# Swapping residues in a nanobody against adenylate kinase

The target was an adenylate kinase from Actinomycetes, a member of the enzyme family that transfers phosphate between adenine nucleotides. The binder was a nanobody of 125 residues.

Target sequence: MSQRIHVVGAAGSGKTYVAAGLAAALSTDHHELDRVAMRRSDDHTTVTLVPWPERRAAVAEIAARPDWVTEGIYLGWTEPLFAAADLIVWLDIPWWQATWRVISRHVQKSLRGENEWKGIRLLLRFLWSTRRYYLGPGGIPSQEHEDAATDHRMTVAALMPYAGKVVRFRHGRDIVSNIASRTI

Starting nanobody: QVQLQESGGGLVQAGGSLRLSCAASGGIFEDYSMGWFRQAPGKEREFVAASPADSPTTYYADSVRGRFTISRDNAKNTVYLEMNSLKPEDTAVYYCAANRFPDDILSFLSNLDFWGQGTQVTVSS

Structure prediction before any mutation:
């Protein structure tokens, strides 16, 4: 039986963890869409942004396979994956849960004396990103806006045509086991 | 809050090299991801290269990969773009841009708060 699952969610939602667990449970390939969007050099010092036509070709090729798990925040160039998926897993973690995790790790590192300038910058970056994502104005996904300003309202709009195959999770517990029991 | 000043543009023959500089003032330089964009006449502004605030990893558009190198000097609050093997299609106004605390490169590309005035680069055949 073919198992084609796309995991969508914001940065920090746990989508890579969930997707890796699903791929392992279903004995299939895991595709991180960040690796489709970006090409990293062998020594990890440089990254080249992949042109949109090449990204679309790559996801269309993945979508044509009988079994896969993909994950990403992306909406526009990934439409072939939404269409081909048997299941779309939406990690819609409330911003306060994601914020609490980052704050808790910051405090834990500070108590160990490890959390100096770097930890404060990571916290501020996360808070900035969280504000933009959850409080963004929305709109119809487009090539320009999809890469530039993906937010929660845009994600809702993009998933609406596929609502019949979307499973929404508001927390990170037992997602892999829950979905694996449904599809096996 | 941060002010950006580009320099180093000019006229060069194809195959030549130029080094652009962008001096930043008015903020904590280490908090800013910095990048270069360019706009040719009649075309949309496009991404060229980026240097994130918290990582030594550098990012490039595919069109400039292997020819351009971005670097930063935190002591001088300056970001550089070393352009080698220049082609006529590299002719554009080059802009320095910055954003504080972006969460990834795509967020940086989409939400640039601070821009320089731009510097003209012309590559003759």
């Amino acid at each position: 039986m073919s198992q084609r699952i796309h995991v969508v969610g914001a940065a920090g939602s746990g989508k890579t963890y969930v997707a890796a667990g699903l791929a392992a449970a279903l004995s299939t390939d895991h595709h991180e869409l960040d690796r489709v969007a970006m090409r990293r050099s062998d020594d990890h010092t440089t990254v080249t942004l992949v042109p949109w036509p090449e990204r679309r070709a790559a996801v269309a090729e993945i979508a044509a396979r009988p079994d896969w798990v993909t994950e990403g925040i992306y909406l526009g160039w990934t439409e072939p994956l939404f269409a081909a998926a048997d299941l779309i897993v939406w990690l819609d973690i409330p911003w306060w849960q994601a914020t609490w995790r980052v704050i808790s790790r910051h405090v834990q590192k500070s108590l160990r004396g490890e959390n100096e300038w770097k930890g404060i910058r990571l916290l501020l970056r996360f808070l900035w990103s969280t504000r933009r994502y959850y409080l963004g104005p929305g709109g119809i996904p487009s090539q320009e806006h999809e890469d530039a300003a993906t937010d929660h309202r845009m994600t809702v709009a993009a998933l609406m045509p596929y609502a019949g195959k979307v499973v929404r999770f508001r927390h990170g517990r037992d997602i892999v086991s829950n979905i694996a029991s449904r599809t096996i | 809050q941060v002010q950006l000043q580009e320099s180093g543009g000019g006229l060069v023959q194809a195959g030549g090299s130029l080094r652009l500089s962008c001096a930043a003032s008015g903020g904590i330089f280490e908090d800013y991801s910095m990048g270069w964009f360019r706009q040719a006449p009649g075309k949309e502004r496009e991404f060229v290269a980026a240097s994130p605030a918290d990582s030594p990893t550098t990012y490039y558009a595919d069109s400039v990969r292997g020819r351009f190198t971005i670097s930063r000097d935190n002591a001088k609050n300056t970001v550089y773009l070393e352009m080698n093997s220049l082609k006529p299609e590299d002719t554009a106004v080059y802009y320095c841009a910055a954003n504080r605390f972006p969460d990834d490169i795509l967020s940086f590309l989409s939400n640039l708060d601070f821009w320089g005035q731009g510097t003209q680069v012309t590559v003759s055949s």

Numbering runs sequentially along each chain, without an antibody numbering scheme. The site on the target comprised strands carrying M38 and T46 to L49, a helical face bearing R121, R125, W128 and R132, and loops containing Y74 and D147 to A149.

At the start, binder T58 and Y60 formed backbone hydrogen bonds along target T45, V47 and L49. Binder D31 in CDR1, D54 in CDR2 and D103 in CDR3 made salt bridges with target R121, R125 and R132, respectively.

All structures and binding outcomes here were computed, not measured in the lab. Each round applied its swaps to the incumbent, the best design so far. Residues below belong to the binder unless marked as the target's.

## Round 1: T to H at position 57, F to Q at 101, P to D at 102

This variant ranked far lower than the starting design, which remained the incumbent. F101 had rested against target R125, P102 had hydrogen-bonded to it through the backbone, and T57 had only grazed the target. The variant could not be placed reliably, so its contacts were unknown. Losing a hydrophobic side chain at 101 may have contributed.

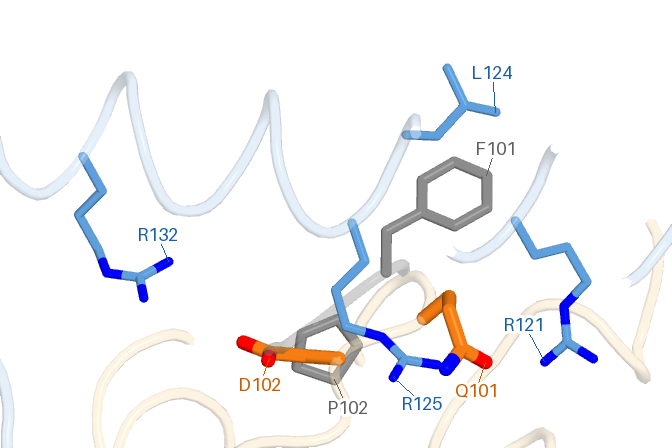
F to Q at 101 and P to D at 102, overlaid on the incumbent's pose near target R125 and R132, with old side chains gray, new ones orange and target residues blue. The close-ups each come from a single predicted structure, whose polar contacts are dashed; a bond that most other predictions lack is treated as absent in the text.

## Round 2: D to S at position 31, D to Y at 54

Computed binding fell steeply, and the pair was dropped. The swaps removed the negative charges that had paired with target R121 and R125. No dependable pose emerged, and either swap could have been responsible.

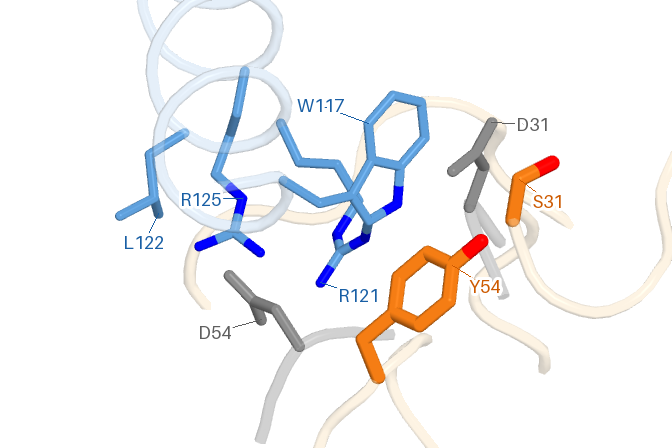
D to Y at 54 and D to S at 31, beside target W117, R121 and R125.

## Round 3: A to L at position 53, I to V at 105, S to D at 110

This design was predicted to bind worse and was set aside. S110 had lain against target A148, whereas D110 met target A149 and formed a salt bridge with target R132. L53 just reached target R121. However, the shorter V105 and the unchanged L106 both lost their packing against target M38, which may have outweighed the new charge pair.

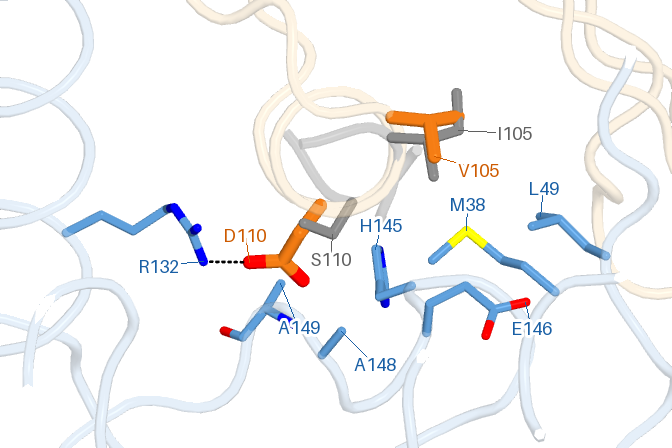
S to D at 110 and I to V at 105, with target M38, R132 and A149.

## Round 4: I to G at position 28, L to F at 109, D to E at 113

The ranking hardly moved, so the incumbent stayed. Where L109 had skimmed target L49, the larger F109 packed against target L49, H145 and A148. Position 28 remained out of contact, E113 brushed target W128, and D103 stopped packing against target S129. The added contacts brought no net gain.

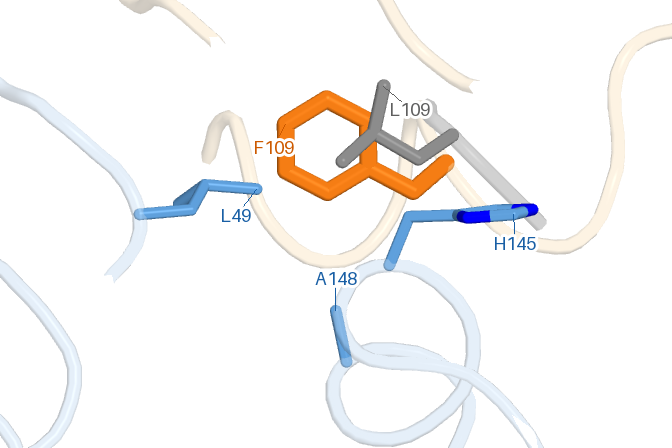
L to F at 109, among target L49, H145 and A148.

## Round 5: D to Q at position 54, T to I at 58, F to E at 101

By the model, this variant was far less likely to bind, and it was discarded. It had no trustworthy pose. Target R125 lost both its acidic partner, D54, and its aromatic neighbor, F101. T58 had bonded through backbone atoms that isoleucine also has, making that swap a less obvious suspect.

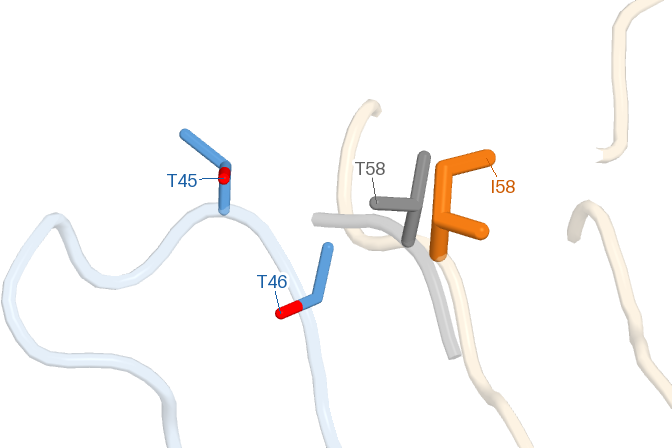
T to I at 58, next to target T45 and T46.

## Round 6: P to D at position 56, Y to I at 59

Predicted binding was about the same, and neither swap was kept. Position 56 stayed at the fringe of target T45. I59 preserved the tyrosine's contact with target V47 and added target L49, while T57 settled against target V47. This hydrophobic patch apparently did not require a ring at 59.

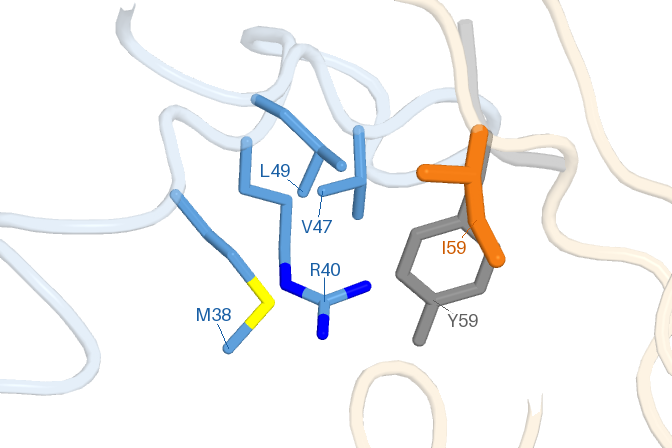
Y to I at 59, with target M38, R40, V47 and L49.

## Round 7: F to I at position 101, L to V at 106

This pair ranked about level with the incumbent and was not adopted. Both side chains stayed hydrophobic but shrank. I101 only grazed target R125, W128 and R132, while V106 gave up leucine's packing against target M38 and Y74. D103 also lost its hydrogen bond to target S129. The contacts did not explain why these losses cost so little.

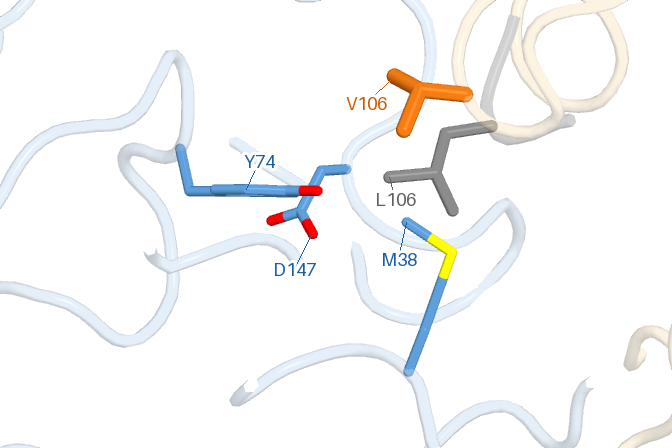
L to V at 106, near target M38, Y74 and D147.

## Round 8: D to G at position 31, A to V at 53, D to N at 54

The variant ranked lower, leaving the starting design in place. A53 had made no stable contact, but the other swaps removed the charges facing target R121 and R125, as in round 2. Weaker attraction to the basic helical face was a plausible cause, though the pose was too uncertain to show it.

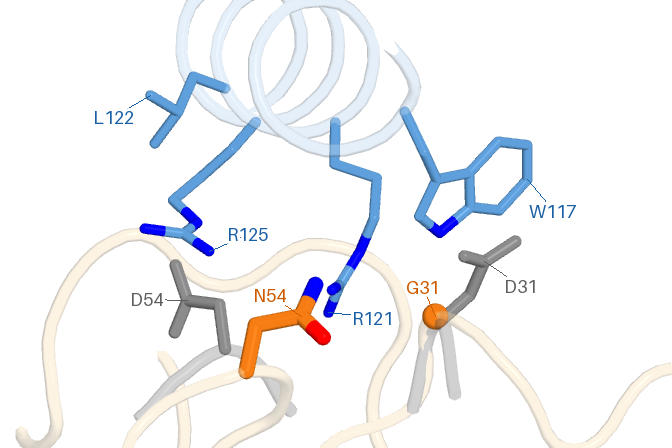
D to N at 54 and D to G at 31, overlaid on the incumbent's pose beside target R121 and R125.

## Round 9: F to Y at position 101, L to F at 106, N to Y at 111

This design was predicted to bind better and became the incumbent. Y101 extended its position's contact from target R125 to L124 and W128. F106 kept target M38 and Y74 and added A37 and L49, although I105 lost its packing on target M38. N111 had scarcely reached target R132, whereas Y111 lay against it and target A149.

Broad aromatic rings suit both hydrophobic patches and the flat ends of arginines. Fuller packing probably helped, but no single swap could be credited.

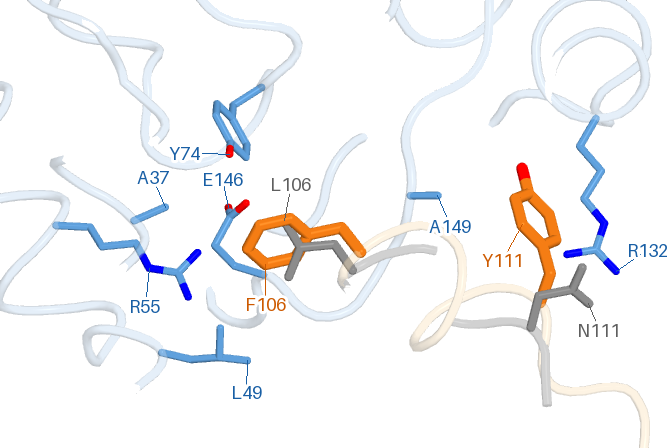
L to F at 106 and N to Y at 111, with target A37, L49, Y74, R132 and A149.

## Round 10: F to Q at position 106, D to Y at 113

Computed binding went down against the new incumbent, which was retained. Polar Q106 left the hydrophobic patch around target M38, L49 and Y74 for target A148. D113 had by now formed a salt bridge with target R132, but Y113 found no lasting contact. Either loss could have mattered.

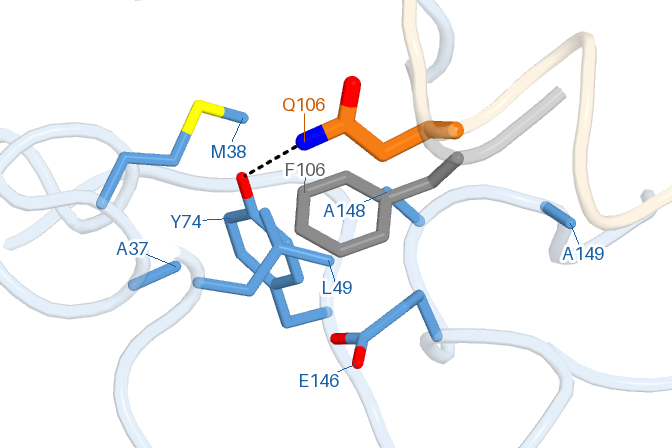
F to Q at 106, with target M38, L49, Y74 and A148.

## Round 11: T to S at position 58, Y to H at 101, S to Y at 110

These swaps ranked far lower and were rejected. The pose shifted, although S58 kept the backbone bonds. H101 traded packing on target L124, R125 and W128 for packing and a hydrogen bond with target R132. Bulky Y110 reached target E144 and H145 but lost serine's hydrogen bond to the backbone of target A149. The new contacts seemed poor substitutes.

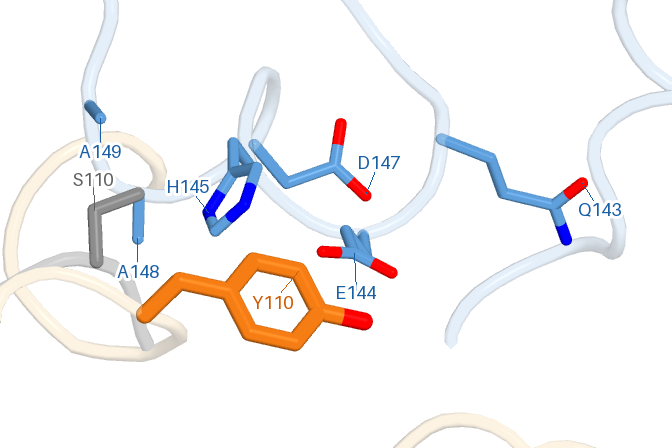
S to Y at 110, beside target E144, H145, A148 and A149.

## Round 12: R to M at position 100, S to I at 110

The model rated this variant less likely to bind, so the incumbent held. M100 leaned on target R125, replacing a backbone hydrogen bond to target W128. I110 packed along target A148 to T150, exchanging serine's bond to target A149 for a backbone bond with A148. Y101 also came off target W128, so a looser hold on that tryptophan may have contributed.

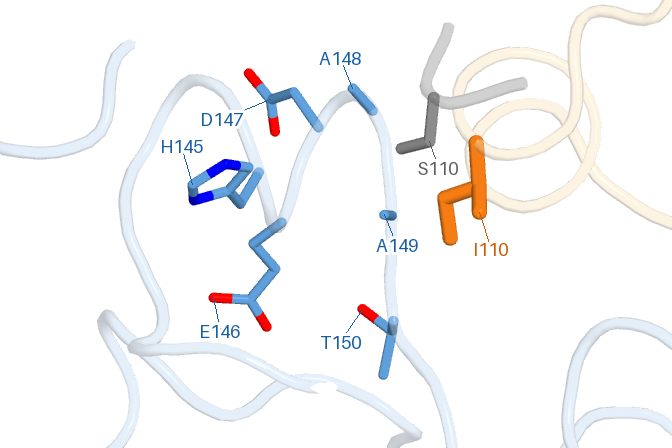
S to I at 110, along target H145 to T150.

## Round 13: D to G at position 54, P to E at 102

Computed binding went up, and both swaps entered the incumbent. P102 had offered a backbone hydrogen bond to target R125. E102 instead packed against target W128 and R132, hydrogen-bonding to the first and forming a salt bridge with the second. Glutamate's reach and charge plausibly suited that pair.

G54 made no stable contact, giving up salt bridges to target R121 and R125. An acid at 54 was therefore dispensable, at least alongside E102.

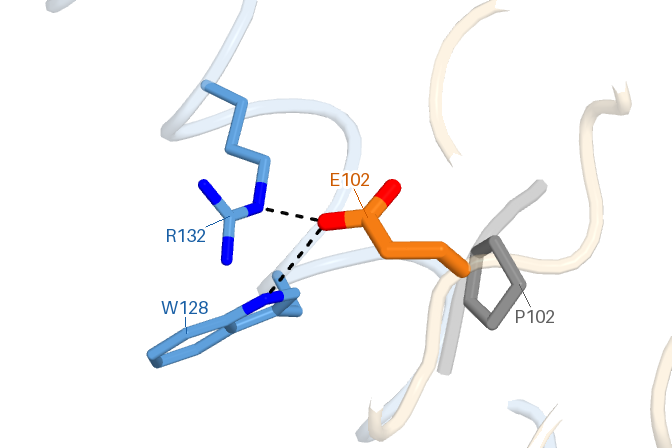
P to E at 102, with target W128 and R132.

## Round 14: R to F at position 100, F to L at 106

This variant was predicted to bind far worse and was dropped. L106 retained target M38 and Y74 but lost target L49, D147 and a backbone bond with A149. F100 packed against target R125, while Y101 lost its packing on target W128 and E102 its packing on target R132. The result fitted a preference for a ring at 106, though position 100 could also have been responsible.

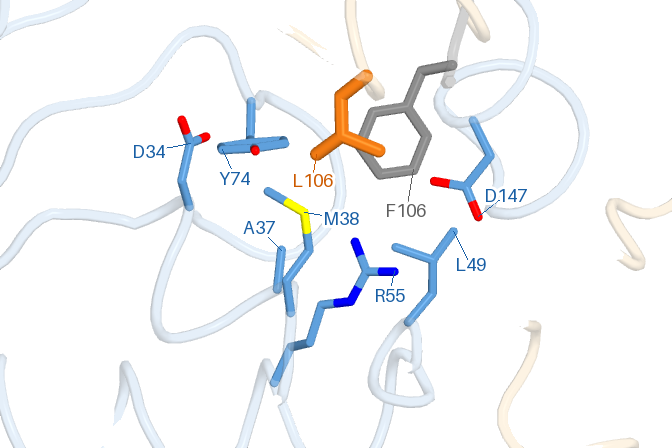
F to L at 106, among target M38, L49, Y74 and D147.

## Round 15: T to I at position 58, Y to F at 101, S to R at 110

The ranking was essentially unchanged, and the incumbent stayed. I58 preserved the backbone bonds, and F101 still covered target R125 and W128, though not L124. R110 kept a hydrogen bond to the backbone of target A149, adding another to target G138 and a salt bridge with target D151. Preserving the existing contacts may have mattered more than adding others.

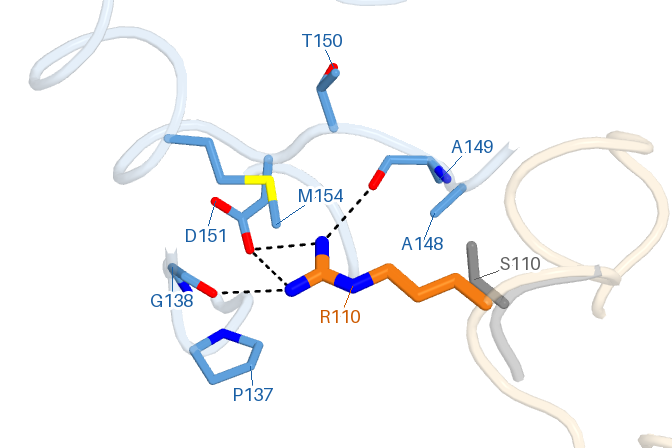
S to R at 110, with target P137, G138, A149 and D151.

## Round 16: P to R at position 56, T to D at 58, E to D at 102

This design ranked lower and was not carried forward. R56, like proline, only brushed target T45, and D58 kept the backbone bonds. D102 held the salt bridge with target R132 but lost glutamate's packing and its hydrogen bond to target W128. Aspartate is one carbon shorter, suggesting that reach mattered as well as charge.

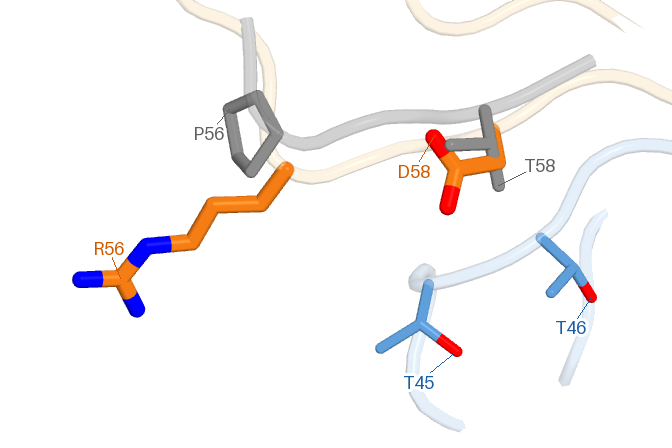
T to D at 58 and P to R at 56, beside target T45 and T46.

## Round 17: D to N at position 31, S to Y at 33, T to V at 57

Predicted binding dropped sharply, and the swaps were discarded. No reliable pose was found. S33 and T57 had made little or no contact, whereas D31 had paired with target R121. Losing that charge was one possible cause, and added bulk at 33 another.

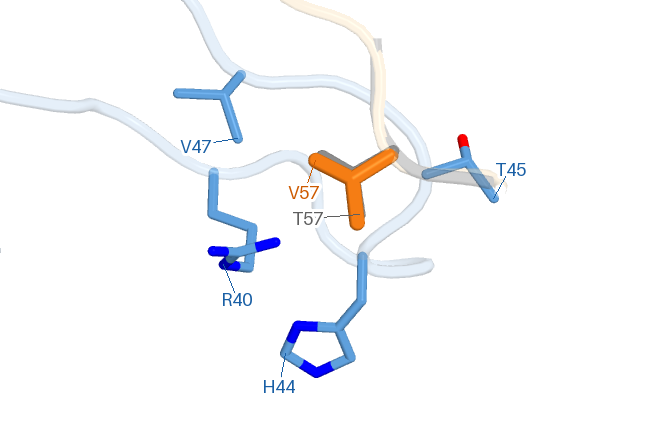
T to V at 57, overlaid on the incumbent's pose near target R40, H44, T45 and V47.

## The final design

The best design came from round 13. It carried D to G at position 54, F to Y at 101, P to E at 102, L to F at 106 and N to Y at 111. It ranked far higher than the start, and its interface was predicted with moderate confidence.

Final nanobody: QVQLQESGGGLVQAGGSLRLSCAASGGIFEDYSMGWFRQAPGKEREFVAASPAGSPTTYYADSVRGRFTISRDNAKNTVYLEMNSLKPEDTAVYYCAANRYEDDIFSFLSYLDFWGQGTQVTVSS

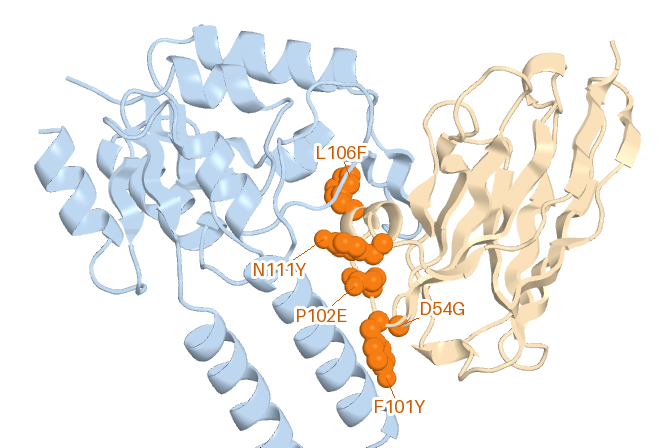
The final complex, with the target pale blue, the binder pale orange and side chains that differ from the start as orange spheres.

## What this target wants from a binder

Along the target's strands, the favored designs kept backbone pairing through binder positions 58 and 60, and isoleucine was tolerated at 58 or 59. The predictions favored phenylalanine at 106 against target M38, L49 and Y74. At 110, they favored a residue that hydrogen-bonded to the backbone of target A149, as serine and arginine did.

On the helical face, they favored tyrosine or phenylalanine at 101 over target R125 and W128, and glutamate at 102 spanning target W128 and R132. Y111 and D113 also engaged target R132, while D31 paired with target R121.

The predictions argued against removing the acid at 31, shortening 102 to aspartate, placing glutamine, glutamate or histidine at 101, or making 106 polar. Because every swap came with others, these preferences remained inferences.